# Fitting a nanobody to a DUF6883 domain

A surface that mixes oily and charged side chains poses a chemical problem: a binder must cover the former without stranding the latter away from water. Our site, on a DUF6883 domain-containing protein from Imperialibacter, is such a surface, with aromatic rings among lysines and carboxylates. The binder is a nanobody. All structures and binding effects here are model predictions, not experimental findings.

Target sequence: MKVIVEKEKITRYLLNTDHPDGSSKAYFFIKHGFQVNHWKAFENALLAHFEQFQSSNAQEITPFGLKYILTGYIETPNGESVLIKSVWFKEKEANFLKLVTAYPY

Starting nanobody: QVQLQESGGGVVGPGGSLRLACAFSGRISDISAIAWFRQTPGEERDFVAAIFWSSGSTSYGDFVEGRFTITRDNAKNTVNLQMNFLKPEDTADYYCAAAVLDSARGVEEYWGQGTQVTVSS

Numbering runs sequentially along each chain and follows no antibody scheme. Each round edits the parent, the best design so far. Edited positions belong to the binder, and the residues they touch belong to the target.

## The strand face and its neighboring loops

Round 1 changes S to E at position 59 in CDR2 and L to F at position 101 in CDR3. The serine hydrogen-bonds to target E93, and the leucine rests against F89 and V100. Relative to the parent, the pair makes a much poorer predicted binder, with no reliable binding geometry. Repulsion from E93 or crowding by the ring could be responsible.

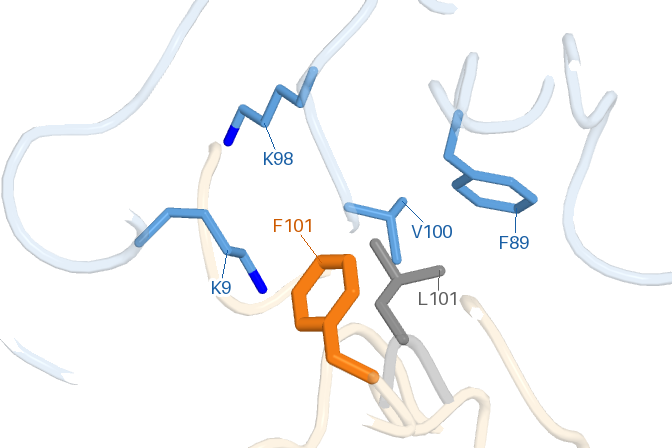
L to F at position 101 near target F89 and V100, with the old side chain gray, the new one orange and target residues blue. Here and below, any dashes link polar atoms that lie close in one sampled model; only those that persist from model to model count as bonds in the text.

Round 2 changes A to N at position 99 in CDR3, where alanine touches target F64. The edit may render the binder more potent, by prediction, and is carried forward. Asparagine reaches both F64 and F89. Fuller contact with these rings probably outweighs the loss of hydrogen bonds from binder S32 and S54 to target E91 and K98.

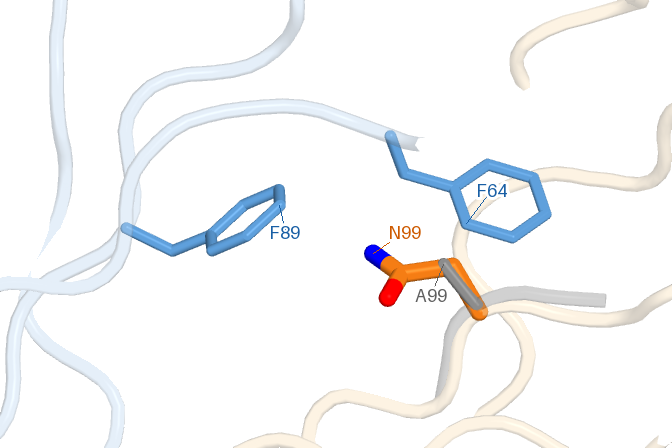
A to N at position 99, beside target F64 and F89.

Round 3 changes F to Y at position 52, N to V at 99 and A to P at 104. The old residues touch target E91, the F64 and F89 rings, and D21, respectively. In terms of predicted binding, this is a long step backward. The variant cannot be placed with confidence, so contacts offer no explanation, though valine and proline both restrict how CDR3 can bend.

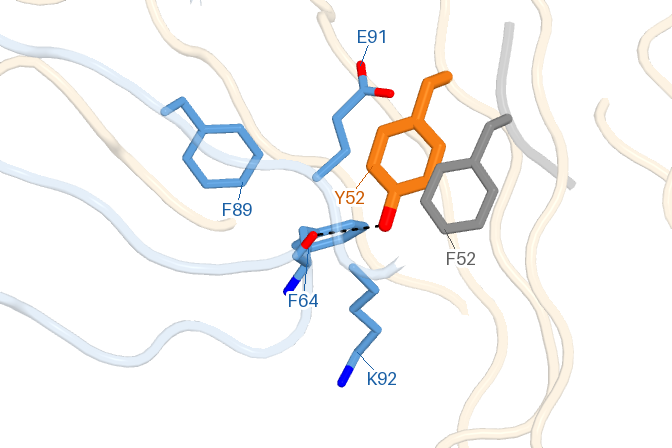
F to Y at position 52, near target F64, E91 and K92.

## The tip of CDR3

Round 4 changes R to T at position 27, D to W at 102, S to Y at 103 and E to M at 109. R27 forms a salt bridge with target D21, D102 grazes V100, and E109 lies against P63 and F64. S103 hydrogen-bonds to K9 and, through its backbone, to Y13, K25 and T101. With these edits, modelled binding drops sharply. Methionine keeps the old contacts and tryptophan adds little, while the salt bridge and the bonds to K9 and Y13 disappear. Those polar losses are plausible causes.

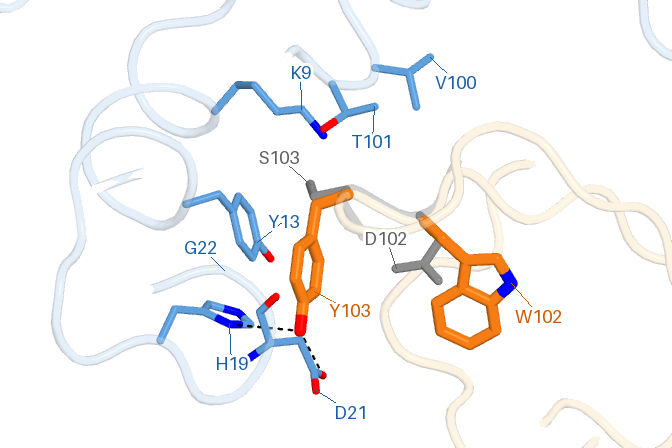
S to Y at position 103 and D to W at 102, near target K9, Y13 and D21.

Round 5 changes S to N at position 32, S to P at 54, L to R at 101 and S to D at 103. S32 and S54 skim target E91, L101 meets F89 and V100, and S103 bonds to K9, Y13, K25 and T101. The set yields a far poorer predicted binder than the parent. No dependable complex emerges; new charges at 101 and 103 may be costly to bury, but neither is tested alone.

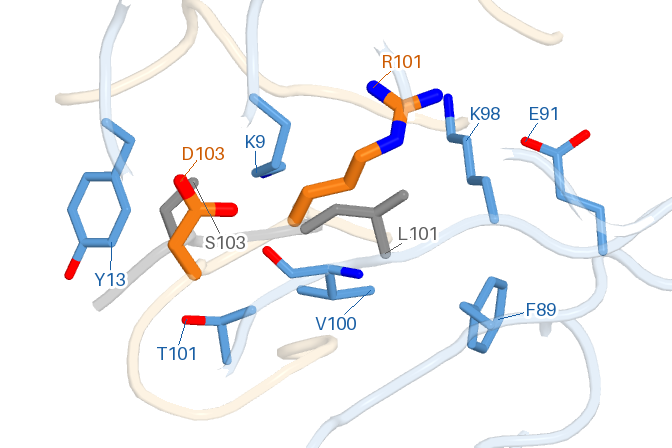
S to D at position 103 and L to R at 101, laid onto the parent's pose near target K9, Y13, F89 and V100.

## Around target F64 and F89

Round 6 changes V to I at position 107 in CDR3, where valine sits against target K67, F89 and V100. The edit is expected to leave the binder less potent than the parent. Isoleucine keeps those neighbors and adds V87, so the contacts do not explain the result. Touching more of the target need not mean fitting it better.

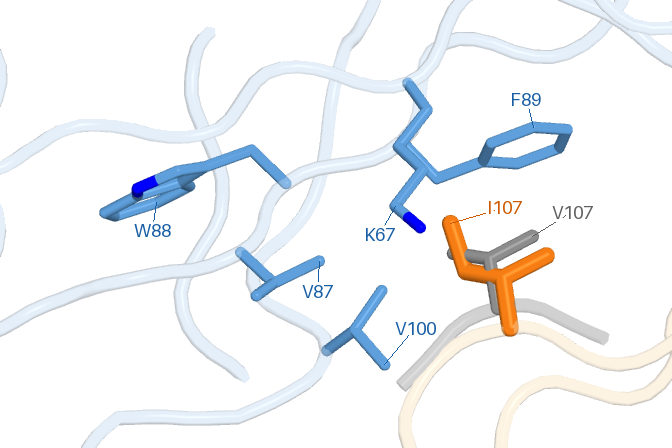
V to I at position 107, among target K67, V87, F89 and V100.

Round 7 changes A to G at position 33, F to Y at 52, V to I at 107 and E to I at 109. A33 touches target F64, F52 touches E91, V107 meets K67, F89 and V100, and E109 lies against P63 and F64. For predicted binding, the combination is an improvement, and it becomes the parent.

Tyrosine hydrogen-bonds to the backbone of target P63 and contacts F64, E91 and K92. Glycine hardly reaches F64, perhaps leaving room for the tyrosine. I109 puts hydrocarbon against F64 in place of a charged side chain, and I107 again reaches V87. No edit earns sole credit: isoleucine at 107 fares worse alone, and tyrosine at 52 also appears in round 3.

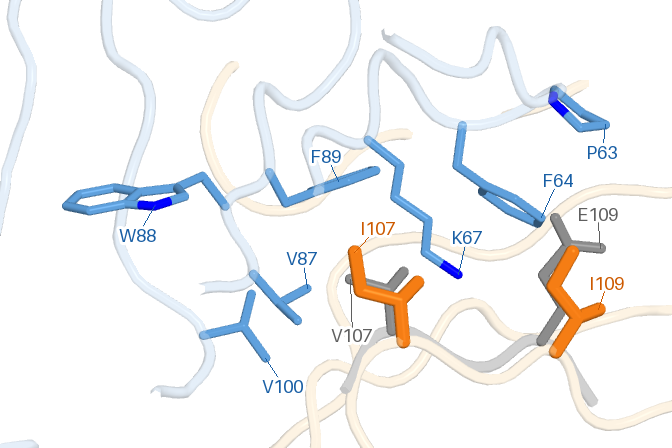
V to I at position 107 and E to I at 109, near target P63, F64, V87 and F89.

Round 8 changes Y to D at position 52, N to W at 99 and I to F at 107. Y52 bonds to the target's P63 backbone, N99 touches F64, and I107 meets K67, V87, F89 and V100. Binding falls steeply, per the model, and no trustworthy arrangement is found. Aspartate may repel target E91, and the new rings may overfill the space around F64 and F89.

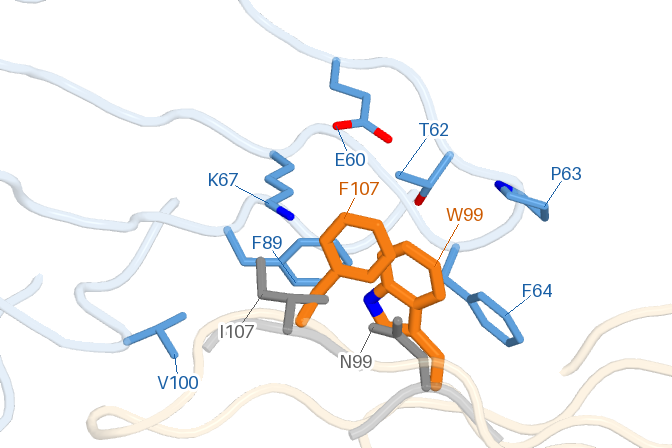
I to F at position 107 and N to W at 99, laid onto the parent's pose near target F64, K67 and F89.

Round 9 changes S to Y at position 55, A to E at 104 and I to M at 107. The S55 backbone bonds to target E91, A104 touches D21, and I107 lies among K67, V87, F89 and V100. Together the edits make a better predicted binder, and all are kept.

The nanobody shifts on the target. Y55 leans on F96, the E104 backbone bonds to K25, and M107 contacts K67, F89 and V100. Binder R27 regains its salt bridge with D21, F47 reaches K92, and Y52 bonds to the F64 backbone in place of P63. Flexible methionine may ease this resettling, though the credit is shared.

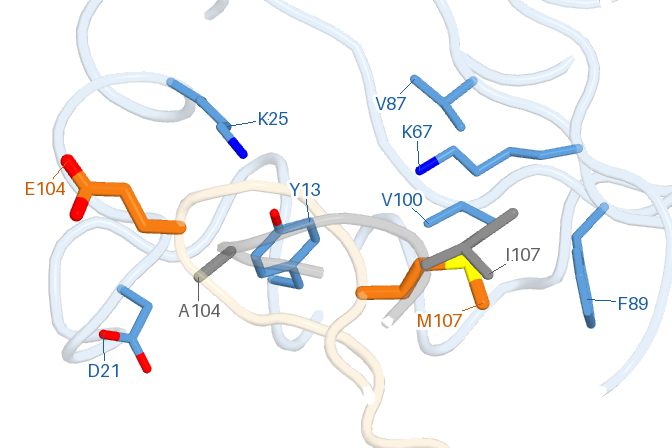
I to M at position 107 and A to E at 104, near target K25, K67, F89 and V100.

## The polar patch at target K9, Y13 and D21

Round 10 changes R to V at position 27, S to G at 54, S to T at 59 and S to D at 103. In that order, the old residues pair with target D21, hydrogen-bond to E91, touch K92 and make a backbone bond to Y13. The model suggests a much less potent binder, and gives it no clear placement. Removing arginine while adding a carboxylate near D21 could be to blame.

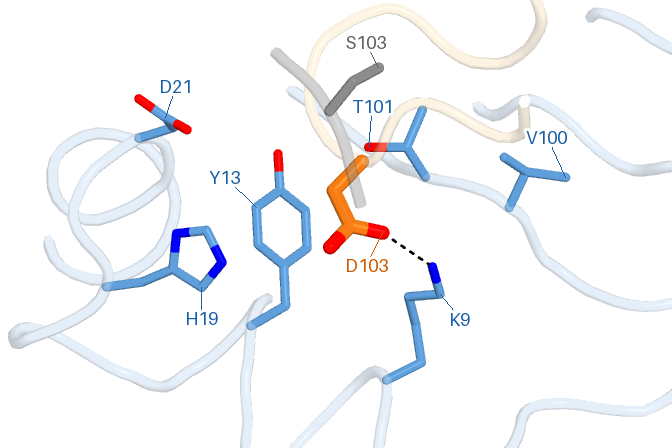
S to D at position 103, near target K9, Y13 and D21.

Round 11 changes R to N at position 27, D to M at 102 and S to F at 103. R27 pairs with target D21, D102 now pairs with K9 and touches Y13, and the S103 backbone bonds to Y13. In predicted binding, this is a major step backward. Asparagine and methionine make no lasting contact, phenylalanine only brushes K25, and binder D30 ends up near the like-charged D21. Lost charge pairing is a likely contributor.

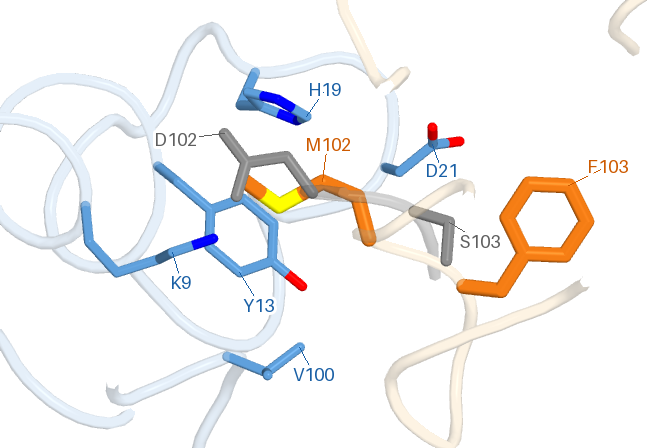
S to F at position 103 and D to M at 102, near target K9, Y13 and D21.

Round 12 changes D to P at position 102 and I to Q at 109. The aspartate engages target K9 and Y13, and the isoleucine covers P63 and F64. Computed binding drops heavily. Proline still touches Y13 but cannot pair with K9, while glutamine offers a polar amide to the same oily neighbors. Either could account for the loss.

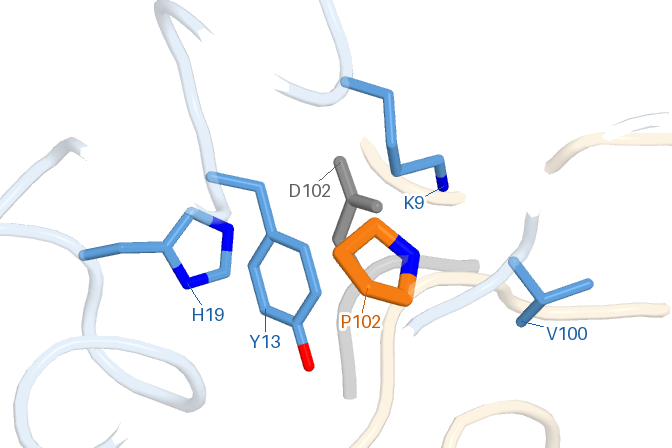
D to P at position 102, beside target K9 and Y13.

## Across the strands, from target F96 to V100

Round 13 changes Y to L at position 55 and G to Y at 106. Y55 rests on target F96, and G106 lightly touches Y13, K25, V100 and T101. Relative to the parent, the result is a far poorer predicted binder. Leucine still reaches F96, but the new tyrosine finds no steady partner, and binder R27 loses D21. The turn at 106 may need glycine's small size or backbone freedom.

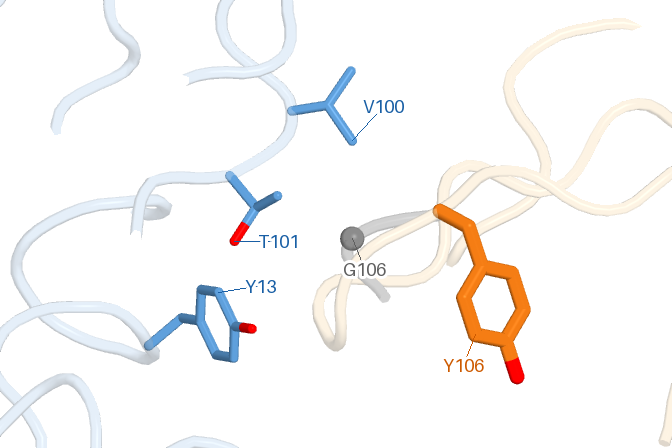
G to Y at position 106, near target Y13, V100 and T101.

Round 14 changes M to V at position 107, where methionine contacts target K67, F89 and V100. This edit may render the binder much less potent, according to the prediction. Valine touches the same residues, yet binder D102 loses its salt bridge with K9, and Y52 its bond to the K92 backbone. A short, branched side chain apparently seats this parent differently, with effects well beyond its own neighbors.

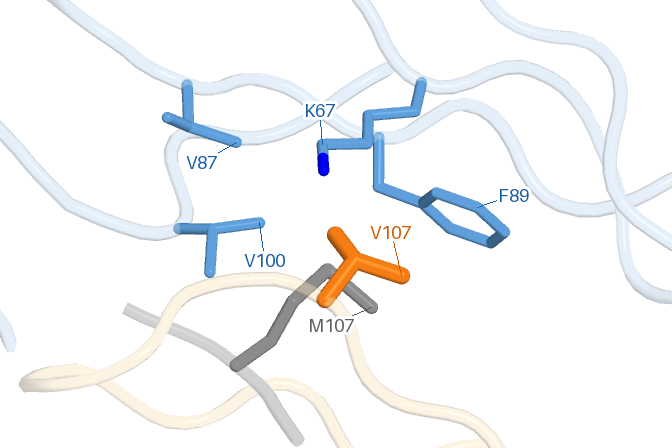
M to V at position 107, among target K67, F89 and V100.

## Between target F64 and K9

Round 15 changes G to L at position 33, I to Q at 34 and D to E at 102. G33 and I34 only graze target F64, while D102 engages K9 and Y13. In terms of modelled binding, this is a large step backward. Glutamate keeps both partners and adds a hydrogen bond to H19, and Q34 holds no contact. Leucine presses against F64 while binder Y52 loses its hold there, suggesting competition for space.

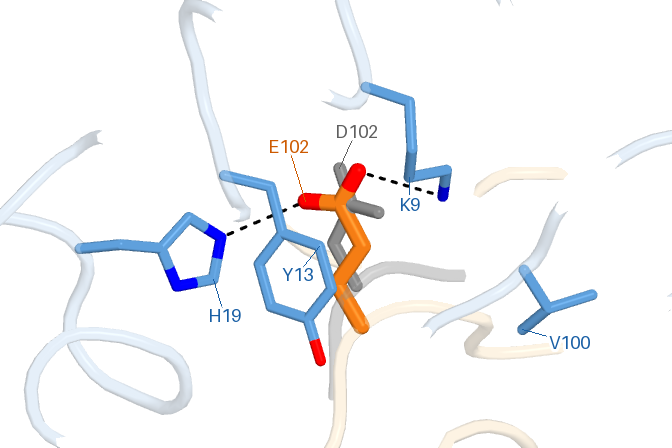
D to E at position 102, near target K9, Y13 and H19.

Round 16 changes Y to N at position 52, N to L at 99 and D to E at 102. Y52 bonds to the backbones of target F64 and K92, N99 touches F64, and D102 engages K9 and Y13. Binding falls markedly in the model. L99 reaches F64 and F89, and E102 binds K9 and H19, but N52 makes only a hydrogen bond to E91. Losing tyrosine's ring and backbone bonds may dominate, although glutamate, shared with round 15, remains suspect.

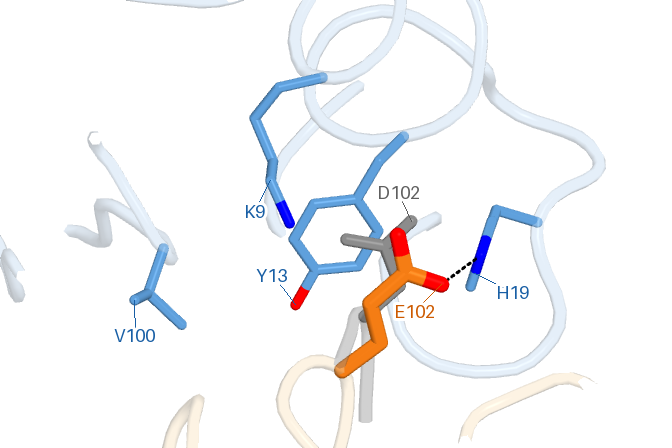
D to E at position 102, with target K9, Y13, H19 and V100.

Round 17 changes L to M at position 101 and R to E at 105. The leucine just reaches target K9, and the arginine skims K25 and T101. The pair makes a better predicted binder than the parent and is kept. Methionine settles against V100, while glutamate remains in light contact with K25 and T101. Closer nonpolar contact or a more suitable charge near K25 could explain the gain.

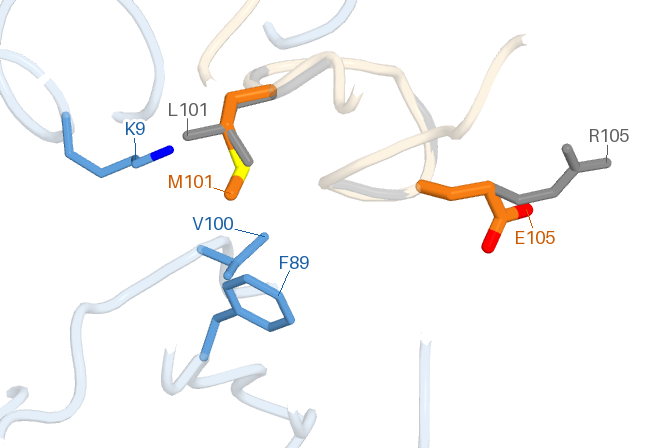
L to M at position 101 and R to E at 105, with target K9, F89 and V100.

## What this target wants

The round 17 design is the best overall, with a confidently modelled interface and predicted binding far better than at the start.

Final nanobody: QVQLQESGGGVVGPGGSLRLACAFSGRISDISGIAWFRQTPGEERDFVAAIYWSYGSTSYGDFVEGRFTITRDNAKNTVNLQMNFLKPEDTADYYCAANVMDSEEGMEIYWGQGTQVTVSS

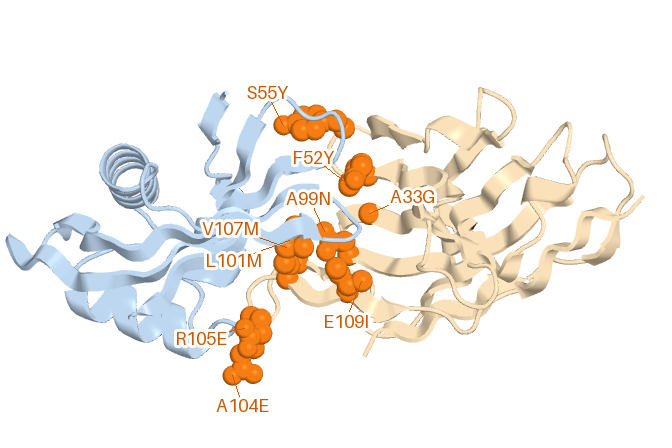
The final complex, target pale blue and binder pale orange, with side chains that differ from the start as orange spheres.

The predictions favor close, uncrowded cover of the target's nonpolar patches. Binder N99 and I109 meet F64, flexible methionines at 101 and 107 meet V100, and M107 also reaches K67 and F89. Position 52 suits tyrosine, whose ring makes contact while its hydroxyl can bond to target backbone, and tyrosine at 55 covers F96. Single edits directly support N over A at 99 and, in the later pose, M over V at 107; the other preferences are inferred from combinations.

At the polar patch, the predictions favor binder R27 opposite target D21 and D102 opposite K9, with small S103 and the E104 backbone bonding to Y13 and K25. They argue against removing those salt bridges, adding bulk at 33 or 106, placing large rings at 99, 101, 103 or 107, and putting carboxylates at 52, 59 or 103, near the target's own acidic residues.